User: The target is a bacterial cupin type-2 domain-containing protein: MDKYLITREEIDTLTGISKTHFLNDNAKRSNKSLGDLTGLTGFGFHIIEVEPGRESSEFHKHYHEDECVYVLEGEATAKIGAHSYSIKAGDFIGYRAGGQAHSIENTGDTTLKCIVVGQRLDHDVGDYPNLQKRIYRQQGLPWNLVDIAAISEPKAGKKV

The starting nanobody is: QVQLQESGGGLVQPGGSLRLSCAASGSSISDYTMGWYRQAPGKQREQVATIGPLGHTKYADSVKGRFTISRDNAKNTVYLQMNSLKPEDTAVYYCNARLDSSPDWPEESWGQGTQVTVSS

The two are predicted to dock like this:
């Protein structure tokens, strides 16, 4: 089946896939990954749901991939760098690559529903600042998660 | 977490055919985008073919018309039918399962690979 259109009625019948983040037991959300279902490869497009008290992800940043969020329903708190912001239906957040780390906690009393879009490049690096970990993703290689304290920063060559 | 095991590789003459299988366990593949990748010695791993959860397929230009990817979700298995094989198809072939529902990045699983050798 060469499917391009998923109707609202079809989307409403999707169960979605619930996941807990591998670094944060409170970061639990469901995803309807519409980009995958229609064969998109350049970016992910998801409708997510986050229950009250849960987080959308572990606090993180991408070095190369842009990400953005549009709030469809509900209210929440977005943490971006050192600041917290109240967000609600109709709000948009652009998480530019190389920007500040971010996460969303559903501090409201109803389900938070968002559209999340993120680039899918062949390579990305991310930081989890609260955990002092870095993740490396390269097409064709397994994910590498390392403690930042274990990383060496050698200089290129020695001048003669 | 899904585990993947490839089979069906071997030695074949140019112009011959092989069918690779990728058996999945641990989870159903029905929501996954499944794929076949290959790596020849000294080269980077490259995408050969993918098949989405709704049957959407994509092929590398070098294999279009010769290779066909298919899936049987009831058997939790993905296949690569390789026809009109050429020496340049010689590589280790890897099965891949990708699920773009993780919070930060798509989840991926890889098989251990199966060798395909097309003798000149």
């Amino acid at each position: 089946m060469d499917k391009y259109l998923i109707t609202r009625e079809e989307i409403d019948t999707l169960t979605g896939i619930s996941k807990t983040h591998f670094l944060n037991d409170n970061a639990k959300r469901s995803n309807k990954s519409l980009g995958d279902l229609t064969g998109l490869t350049g970016f992910g497009f998801h409708i997510i749901e986050v229950e009250p008290g849960r987080e959308s992800s572990e606090f993180h940043k991408h070095y190369h991939e842009d990400e953005c969020v549009y709030v469809l329903e509900g209210e929440a708190t977005a943490k971006i760098g050192a600041h917290s912001y109240s967000i609600k239906a109709g709000d948009f957040i652009g998480y530019r690559a190389g920007g500040q780390a971010h996460s969303i906690e559903n501090t409201g009393d109803t389900t938070l529903k968002c559209i999340v879009v993120g680039q899918r490049l062949d390579h990305d690096v991310g930081d989890y600042p609260n955990l002092q970990k870095r993740i490396y993703r390269q097409q064709g290689l397994p994910w590498n998660l390392v403690d930042i304290a274990a990383i060496s920063e050698p200089k290129a060559g020695k001048k003669v | 977490q899904v585990q993947l095991q490839e089979s069906g590789g071997g030695l074949v003459q140019p112009g011959g055919s092989l069918r690779l299988s990728c058996a999945a366990s641990g989870s159903s593949i029905s929501d996954y985008t499944m794929g076949w990748y290959r790596q020849a010695p000294g080269k980077q791993r490259e995408q050969v073919a993918t098949i989405g959860p709704l049957g959407h397929t994509k092929y590398a230009d070098s294999v279009k018309g010769r290779f066909t990817i298919s899936r049987d979700n009831a058997k939790n298995t993905v296949y690569l039918q390789m026809n009109s094989l050429k020496p340049e198809d010689t590589a280790v072939y890897y099965c891949n399962a990708r699920l773009d529902s993780s919070p930060d990045w798509p989840e991926e699983s890889w098989g251990q690979g199966t060798q395909v050798t097309v003798s000149s």

Where do they meet?

Advisor: Mainly at the binder's CDR3, which reaches a polar, histidine-rich target surface including His21, His46, His60 and His62. CDR1 touches the target's Ile17, and CDR2 its Asp2 and Leu37. Numbering is sequential along each chain, with no antibody scheme. All structures and binding effects here are computed, not measured.

User: What does the binder mutant Leu99Phe + Ser101Leu + Asp104Ser do?

Advisor: Predicted affinity decreases sharply, with no reliable placement on the target. In the starting CDR3, Leu99 and Ser101 lie against the target's Ile17, and Asp104 hydrogen-bonds to its His21, His60 and Tyr128. Serine may be too short to replace that carboxylate.

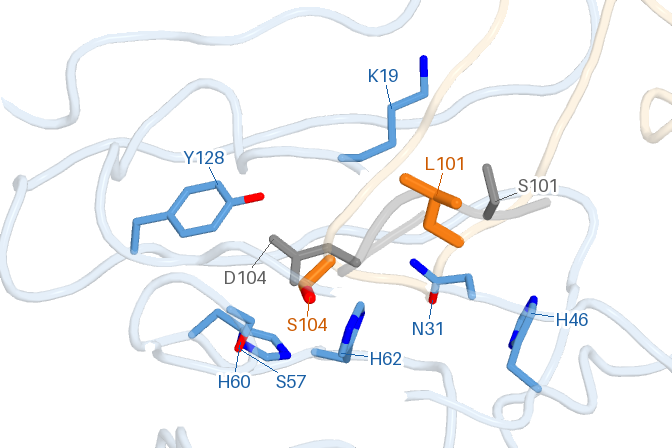
Asp104Ser and Ser101Leu near the target's Asn31, His60 and Tyr128, with old side chains gray, new ones orange and target residues blue. Dashes in these pictures mark polar contacts in a single prediction; a bond that most other predictions lack is treated as absent in the text.

User: And Leu54Phe + Gly55Thr + Asp100Ile + Trp105His?

Advisor: This is predicted to be severely damaging, and the binding mode becomes uncertain. In CDR3, isoleucine cannot keep Asp100's salt bridge to the target's Arg120, and histidine offers less surface than Trp105, which nestles among the target's His62, Ile135, Arg137 and Trp143. The CDR2 mutations may also contribute.

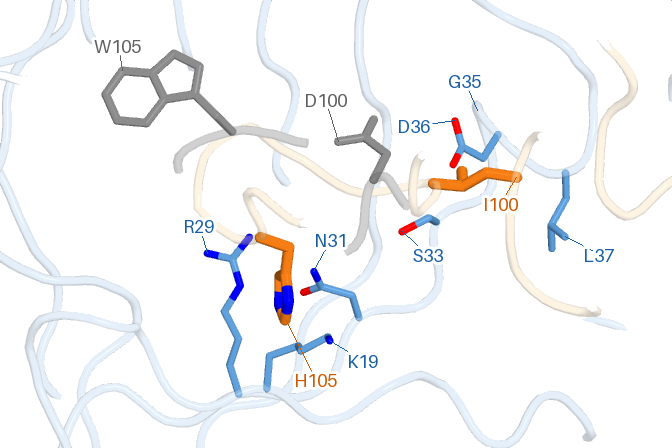
Trp105His and Asp100Ile, overlaid on the earlier pose, with the target's Arg29, Asn31 and Asp36.

User: What about Pro53Ile + Asp100Arg + Asp104Glu + Pro106Asp?

Advisor: Predicted affinity decreases greatly, leaving no trustworthy complex. Arg100 would bring positive charge toward the target's Arg120. The mutant also removes prolines that rest against the target's Leu37 and Arg120, possibly loosening both loops.

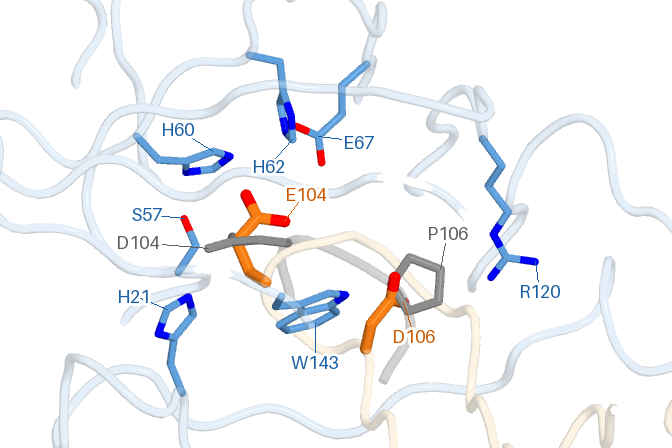
Asp104Glu and Pro106Asp with the target's His60, His62 and Arg120.

User: Pro53Asp + Ser102Arg + Asp104Lys + Pro106Lys?

Advisor: The combination is predicted to be very damaging, with no settled position. It adds positive charges where the starting CDR3 approaches the target's Arg29 and Arg120, so repulsion is plausible, and it removes Asp104's carboxylate.

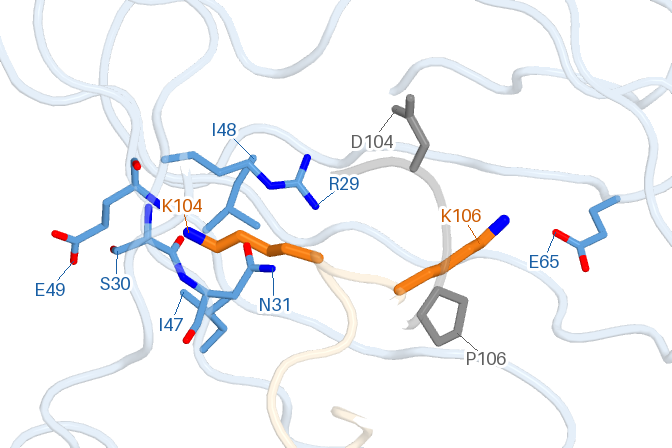
Asp104Lys and Pro106Lys, overlaid on the earlier pose, with the target's Arg29, Glu49 and Glu65.

User: How does Leu99His + Ser101Gly + Asp104Tyr + Pro106Leu fare?

Advisor: Predicted affinity decreases steeply, and the docking is unreliable. Gaining a glycine and losing a proline may make CDR3 too flexible, while tyrosine is much bulkier than the aspartate it replaces beside the target's His60.

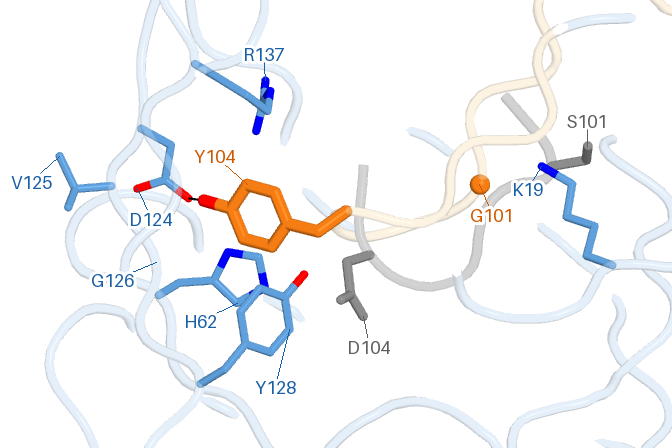
Asp104Tyr and Ser101Gly with the target's Lys19, His62 and Tyr128.

User: What happens with Gly55Phe + Asp100Gly + Trp105Tyr?

Advisor: Predicted affinity decreases. Gly100 keeps backbone hydrogen bonds to the target's Asp36 and His46 but loses the Arg120 salt bridge. Tyr105 still meets the target's His62, Ile135, Arg137 and Trp143, without tryptophan's hydrogen bonds to Glu65 and Asp124. In CDR2, Phe55 only grazes the target's Met1, probably too little to compensate.

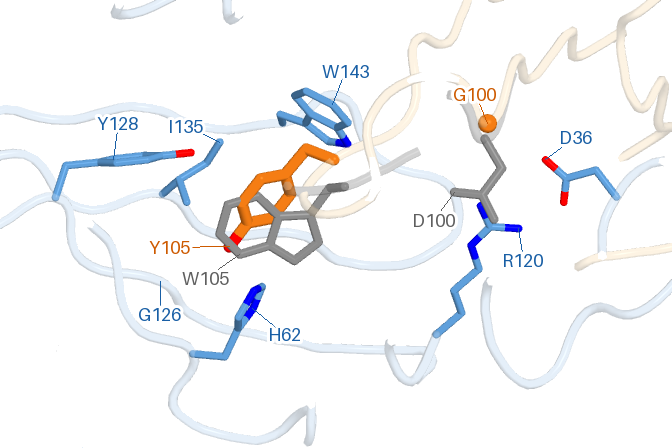
Trp105Tyr and Asp100Gly with the target's Asp36, His62, Arg120 and Trp143.

User: And His56Tyr + Asp100Glu + Pro103Ile?

Advisor: These are predicted to be highly damaging, with no dependable pose. Glu100 preserves the charge, though its extra length may fit poorly. His56's hydrogen bond to the target's Asp2 and Pro103's contact with its His21 are also at stake.

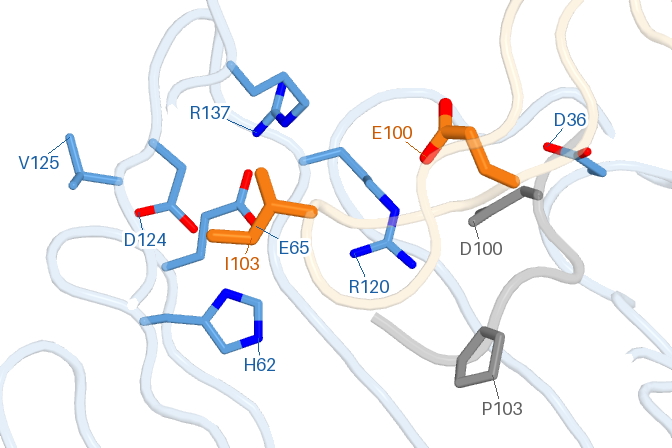
Pro103Ile and Asp100Glu, overlaid on the earlier pose, with the target's Asp36, His62 and Arg120.

User: Thr33Pro + Leu99Phe + Ser102Ile + Asp104Glu?

Advisor: Predicted affinity decreases substantially, and the nanobody finds no clear seat. Thr33 and Ser102 make only glancing contact to begin with. Proline might distort CDR1, or the longer Glu104 might misalign the bonds to the target's histidines.

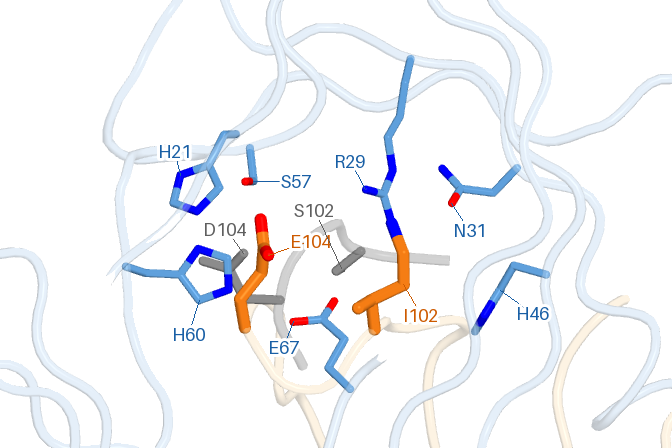
Asp104Glu and Ser102Ile with the target's His21, Arg29 and His60.

User: What about Leu99His + Pro103Leu + Glu107Arg?

Advisor: The mutant is predicted to be strongly damaging, its placement doubtful. Glu107 forms a salt bridge with the target's Lys19, which arginine would be expected to repel, although the other CDR3 mutations could matter as much.

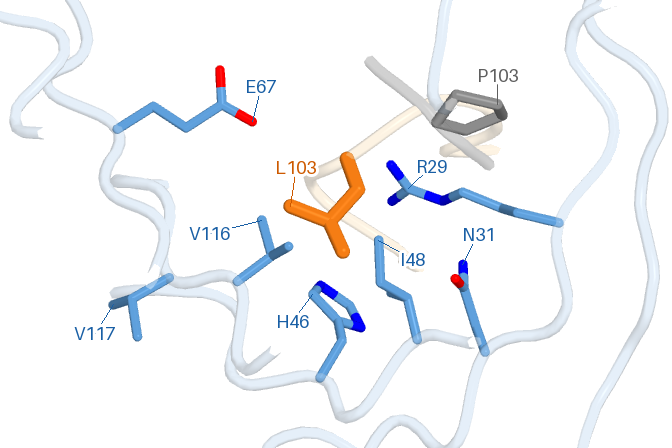
Pro103Leu, overlaid on the earlier pose, with the target's Arg29, His46 and Val116.

User: Pro103Ser + Asp104Met + Glu107Tyr?

Advisor: Predicted affinity decreases heavily, with no well-defined complex. CDR3 loses the carboxylates that engage the target's Lys19 and His60, along with a proline that may shape the loop.

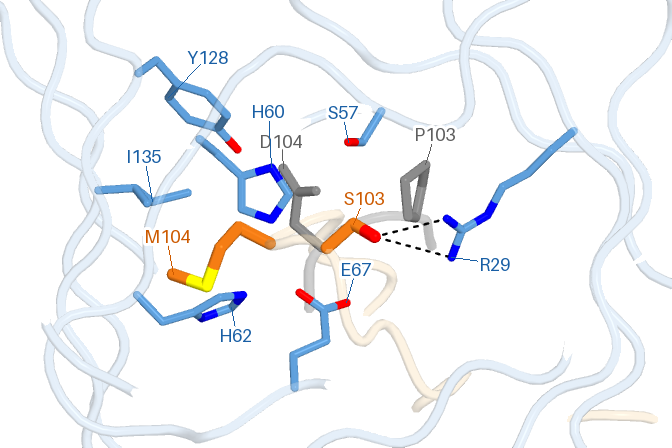
Asp104Met and Pro103Ser with the target's His60, His62 and Tyr128.

User: How about Asp31Gly + Ser101Ile + Pro103Ile + Glu107Phe?

Advisor: This set is predicted to be severely damaging and yields no credible arrangement. Glycine removes the CDR1 side chain touching the target's Ile17, and phenylalanine cannot pair with its Lys19. The isoleucines may also crowd CDR3.

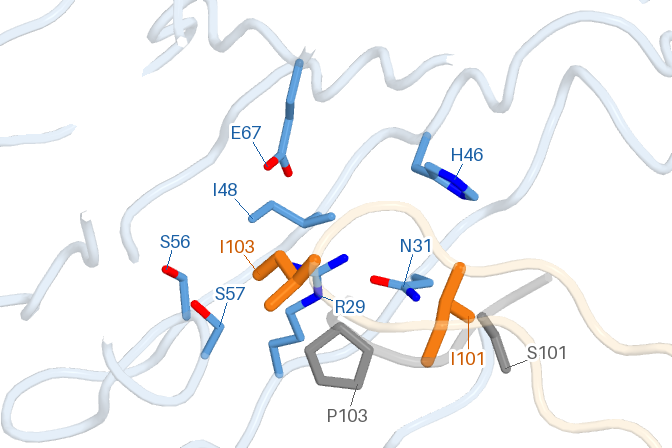
Pro103Ile and Ser101Ile, overlaid on the earlier pose, with the target's Arg29, Asn31 and His46.

User: And Asp100Tyr + Pro106Glu?

Advisor: Predicted affinity decreases sharply, and the pose is unresolved. Both original residues contact the target's Arg120. Glutamate could in principle pair with it, but apparently cannot make up for replacing the aspartate and proline.

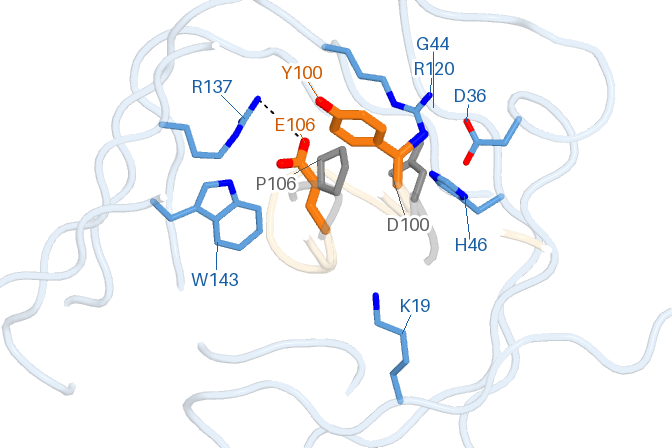
Asp100Tyr and Pro106Glu with the target's Asp36, His46 and Arg120.

User: Ser102Thr + Trp105Asn?

Advisor: The pair is predicted to be very damaging, with no convincing fit. Thr102 adds only a methyl group at a marginal contact, so the likelier cause is losing the large ring between the target's His62, Ile135 and Trp143 with nothing to replace it.

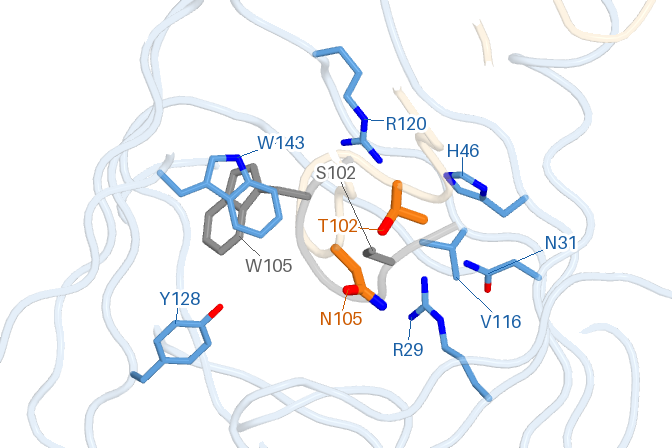
Trp105Asn and Ser102Thr, overlaid on the earlier pose, with the target's Arg29, Tyr128 and Trp143.

User: What does Leu99Arg + Pro106Asn do?

Advisor: Predicted affinity decreases, so the starting design remains the running best. Arg99 still touches the target's Ile17, while position 106 moves from the target's Arg120 to Trp143. Binder Leu54 gains contact with the target's Lys3, but Asp100 loses its backbone bond to His46 and Ser101 leaves Ile17, suggesting a less favorable CDR3 fit.

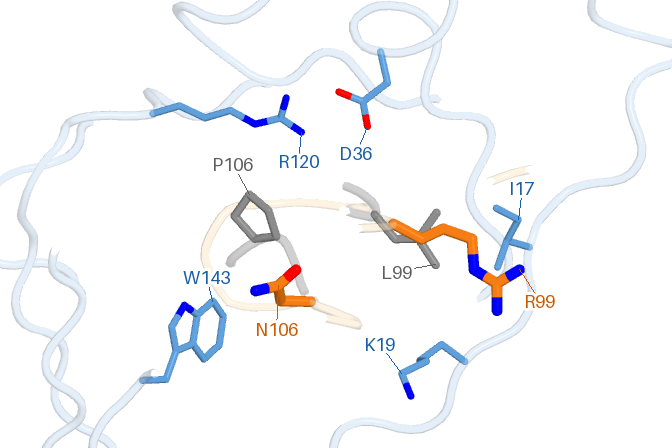
Pro106Asn and Leu99Arg with the target's Ile17, Arg120 and Trp143.

User: And Asp31Trp + Gly52Ala + Lys58Arg?

Advisor: This is predicted to be advantageous and becomes the running best. In CDR1, Asp31 touches just the target's Ile17, whereas tryptophan spreads across Leu14, Lys32, Ser33 and Leu37 and hydrogen-bonds to Thr15's backbone. In CDR2, Arg58 bonds to the target's Gly39 backbone, where lysine only skims Thr41, and Ala52 adds slight contact.

Binder Pro53 also gains the target's Asp36, and Leu54 its Lys3 and Ile6. Asp100 loses backbone bonds to the target's Ser33 and His46 but escapes Asp36's like charge. Greater nonpolar burial plausibly helps, though no mutation is isolated.

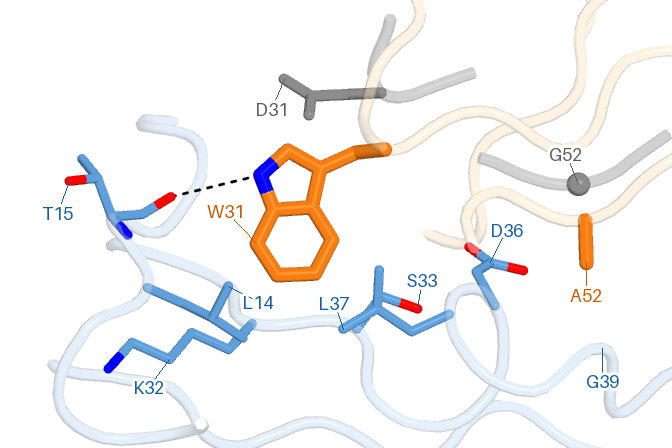
Asp31Trp and Gly52Ala with the target's Leu14, Thr15, Lys32 and Leu37.

User: On that background, what about Thr33Val + Ser101Thr + Pro103Phe + Trp105Gly?

Advisor: Predicted affinity increases, and all four are carried forward. Before these mutations, Pro103 now lies against the target's Arg29 and Val116. Phe103 instead meets His62, Asp124, Val125, Gly126 and Ile135, much of Trp105's former site, and its backbone bonds to the target's His21 and Tyr128. Gly105 makes only faint contact, so one aromatic ring seems to take over from another, which could explain why tryptophan is dispensable here.

Position 101 trades contacts with the target's Lys19 and Arg29 for a backbone bond to Arg120, and Val33 sits more closely against the target's Asp36.

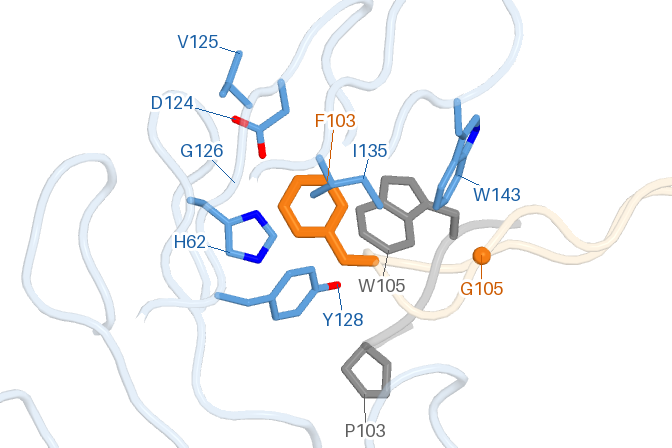
Pro103Phe and Trp105Gly, with the old binder overlaid on the new pose, beside the target's His62, Asp124, Ile135 and Trp143.

User: And Ile29Phe + Glu107Asp?

Advisor: The pair is predicted to be advantageous and joins the running best. Glu107 by now only brushes the target's Lys19, while the shorter aspartate forms a salt bridge with it. Neither residue at CDR1 position 29 makes steady target contact, so contacts leave its role unexplained. Binder Ser28 also gains the target's Ile17, and Leu99 its Asp36.

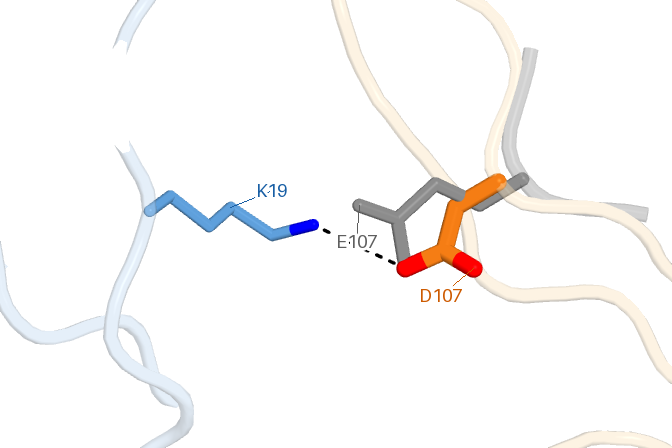
Glu107Asp with the target's Lys19.

User: Which design is best overall?

Advisor: That last mutant, whose interface is confidently modelled and whose predicted affinity is far above the start's: QVQLQESGGGLVQPGGSLRLSCAASGSSFSWYVMGWYRQAPGKQREQVATIAPLGHTRYADSVKGRFTISRDNAKNTVYLQMNSLKPEDTAVYYCNARLDTSFDGPDESWGQGTQVTVSS

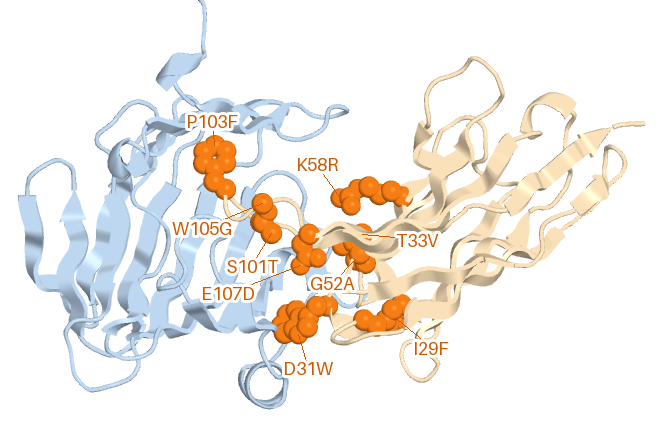
The final complex, with the target pale blue, the binder pale orange and side chains differing from the start as orange spheres.

User: What does this target want from a binder?

Advisor: The predictions favor two aromatic anchors: tryptophan at binder position 31, against the target's Leu14, Ile17 and Leu37, and a CDR3 ring beside its His62 and Ile135, supplied by Phe103 with glycine at 105. They favor aspartates at 100, 104 and 107, which finally pair with the target's Arg120, Arg29 and Lys19. In CDR2, nonpolar Pro53 and Leu54 cover the target's Leu37, and Arg58 donates a hydrogen bond to its Gly39 backbone.

They argue against shrinking Trp105 without a replacement ring, reversing those negative charges, or replacing Asp100, Asp104 or Pro106. Every mutant combines several mutations, so these preferences for individual positions remain inferences.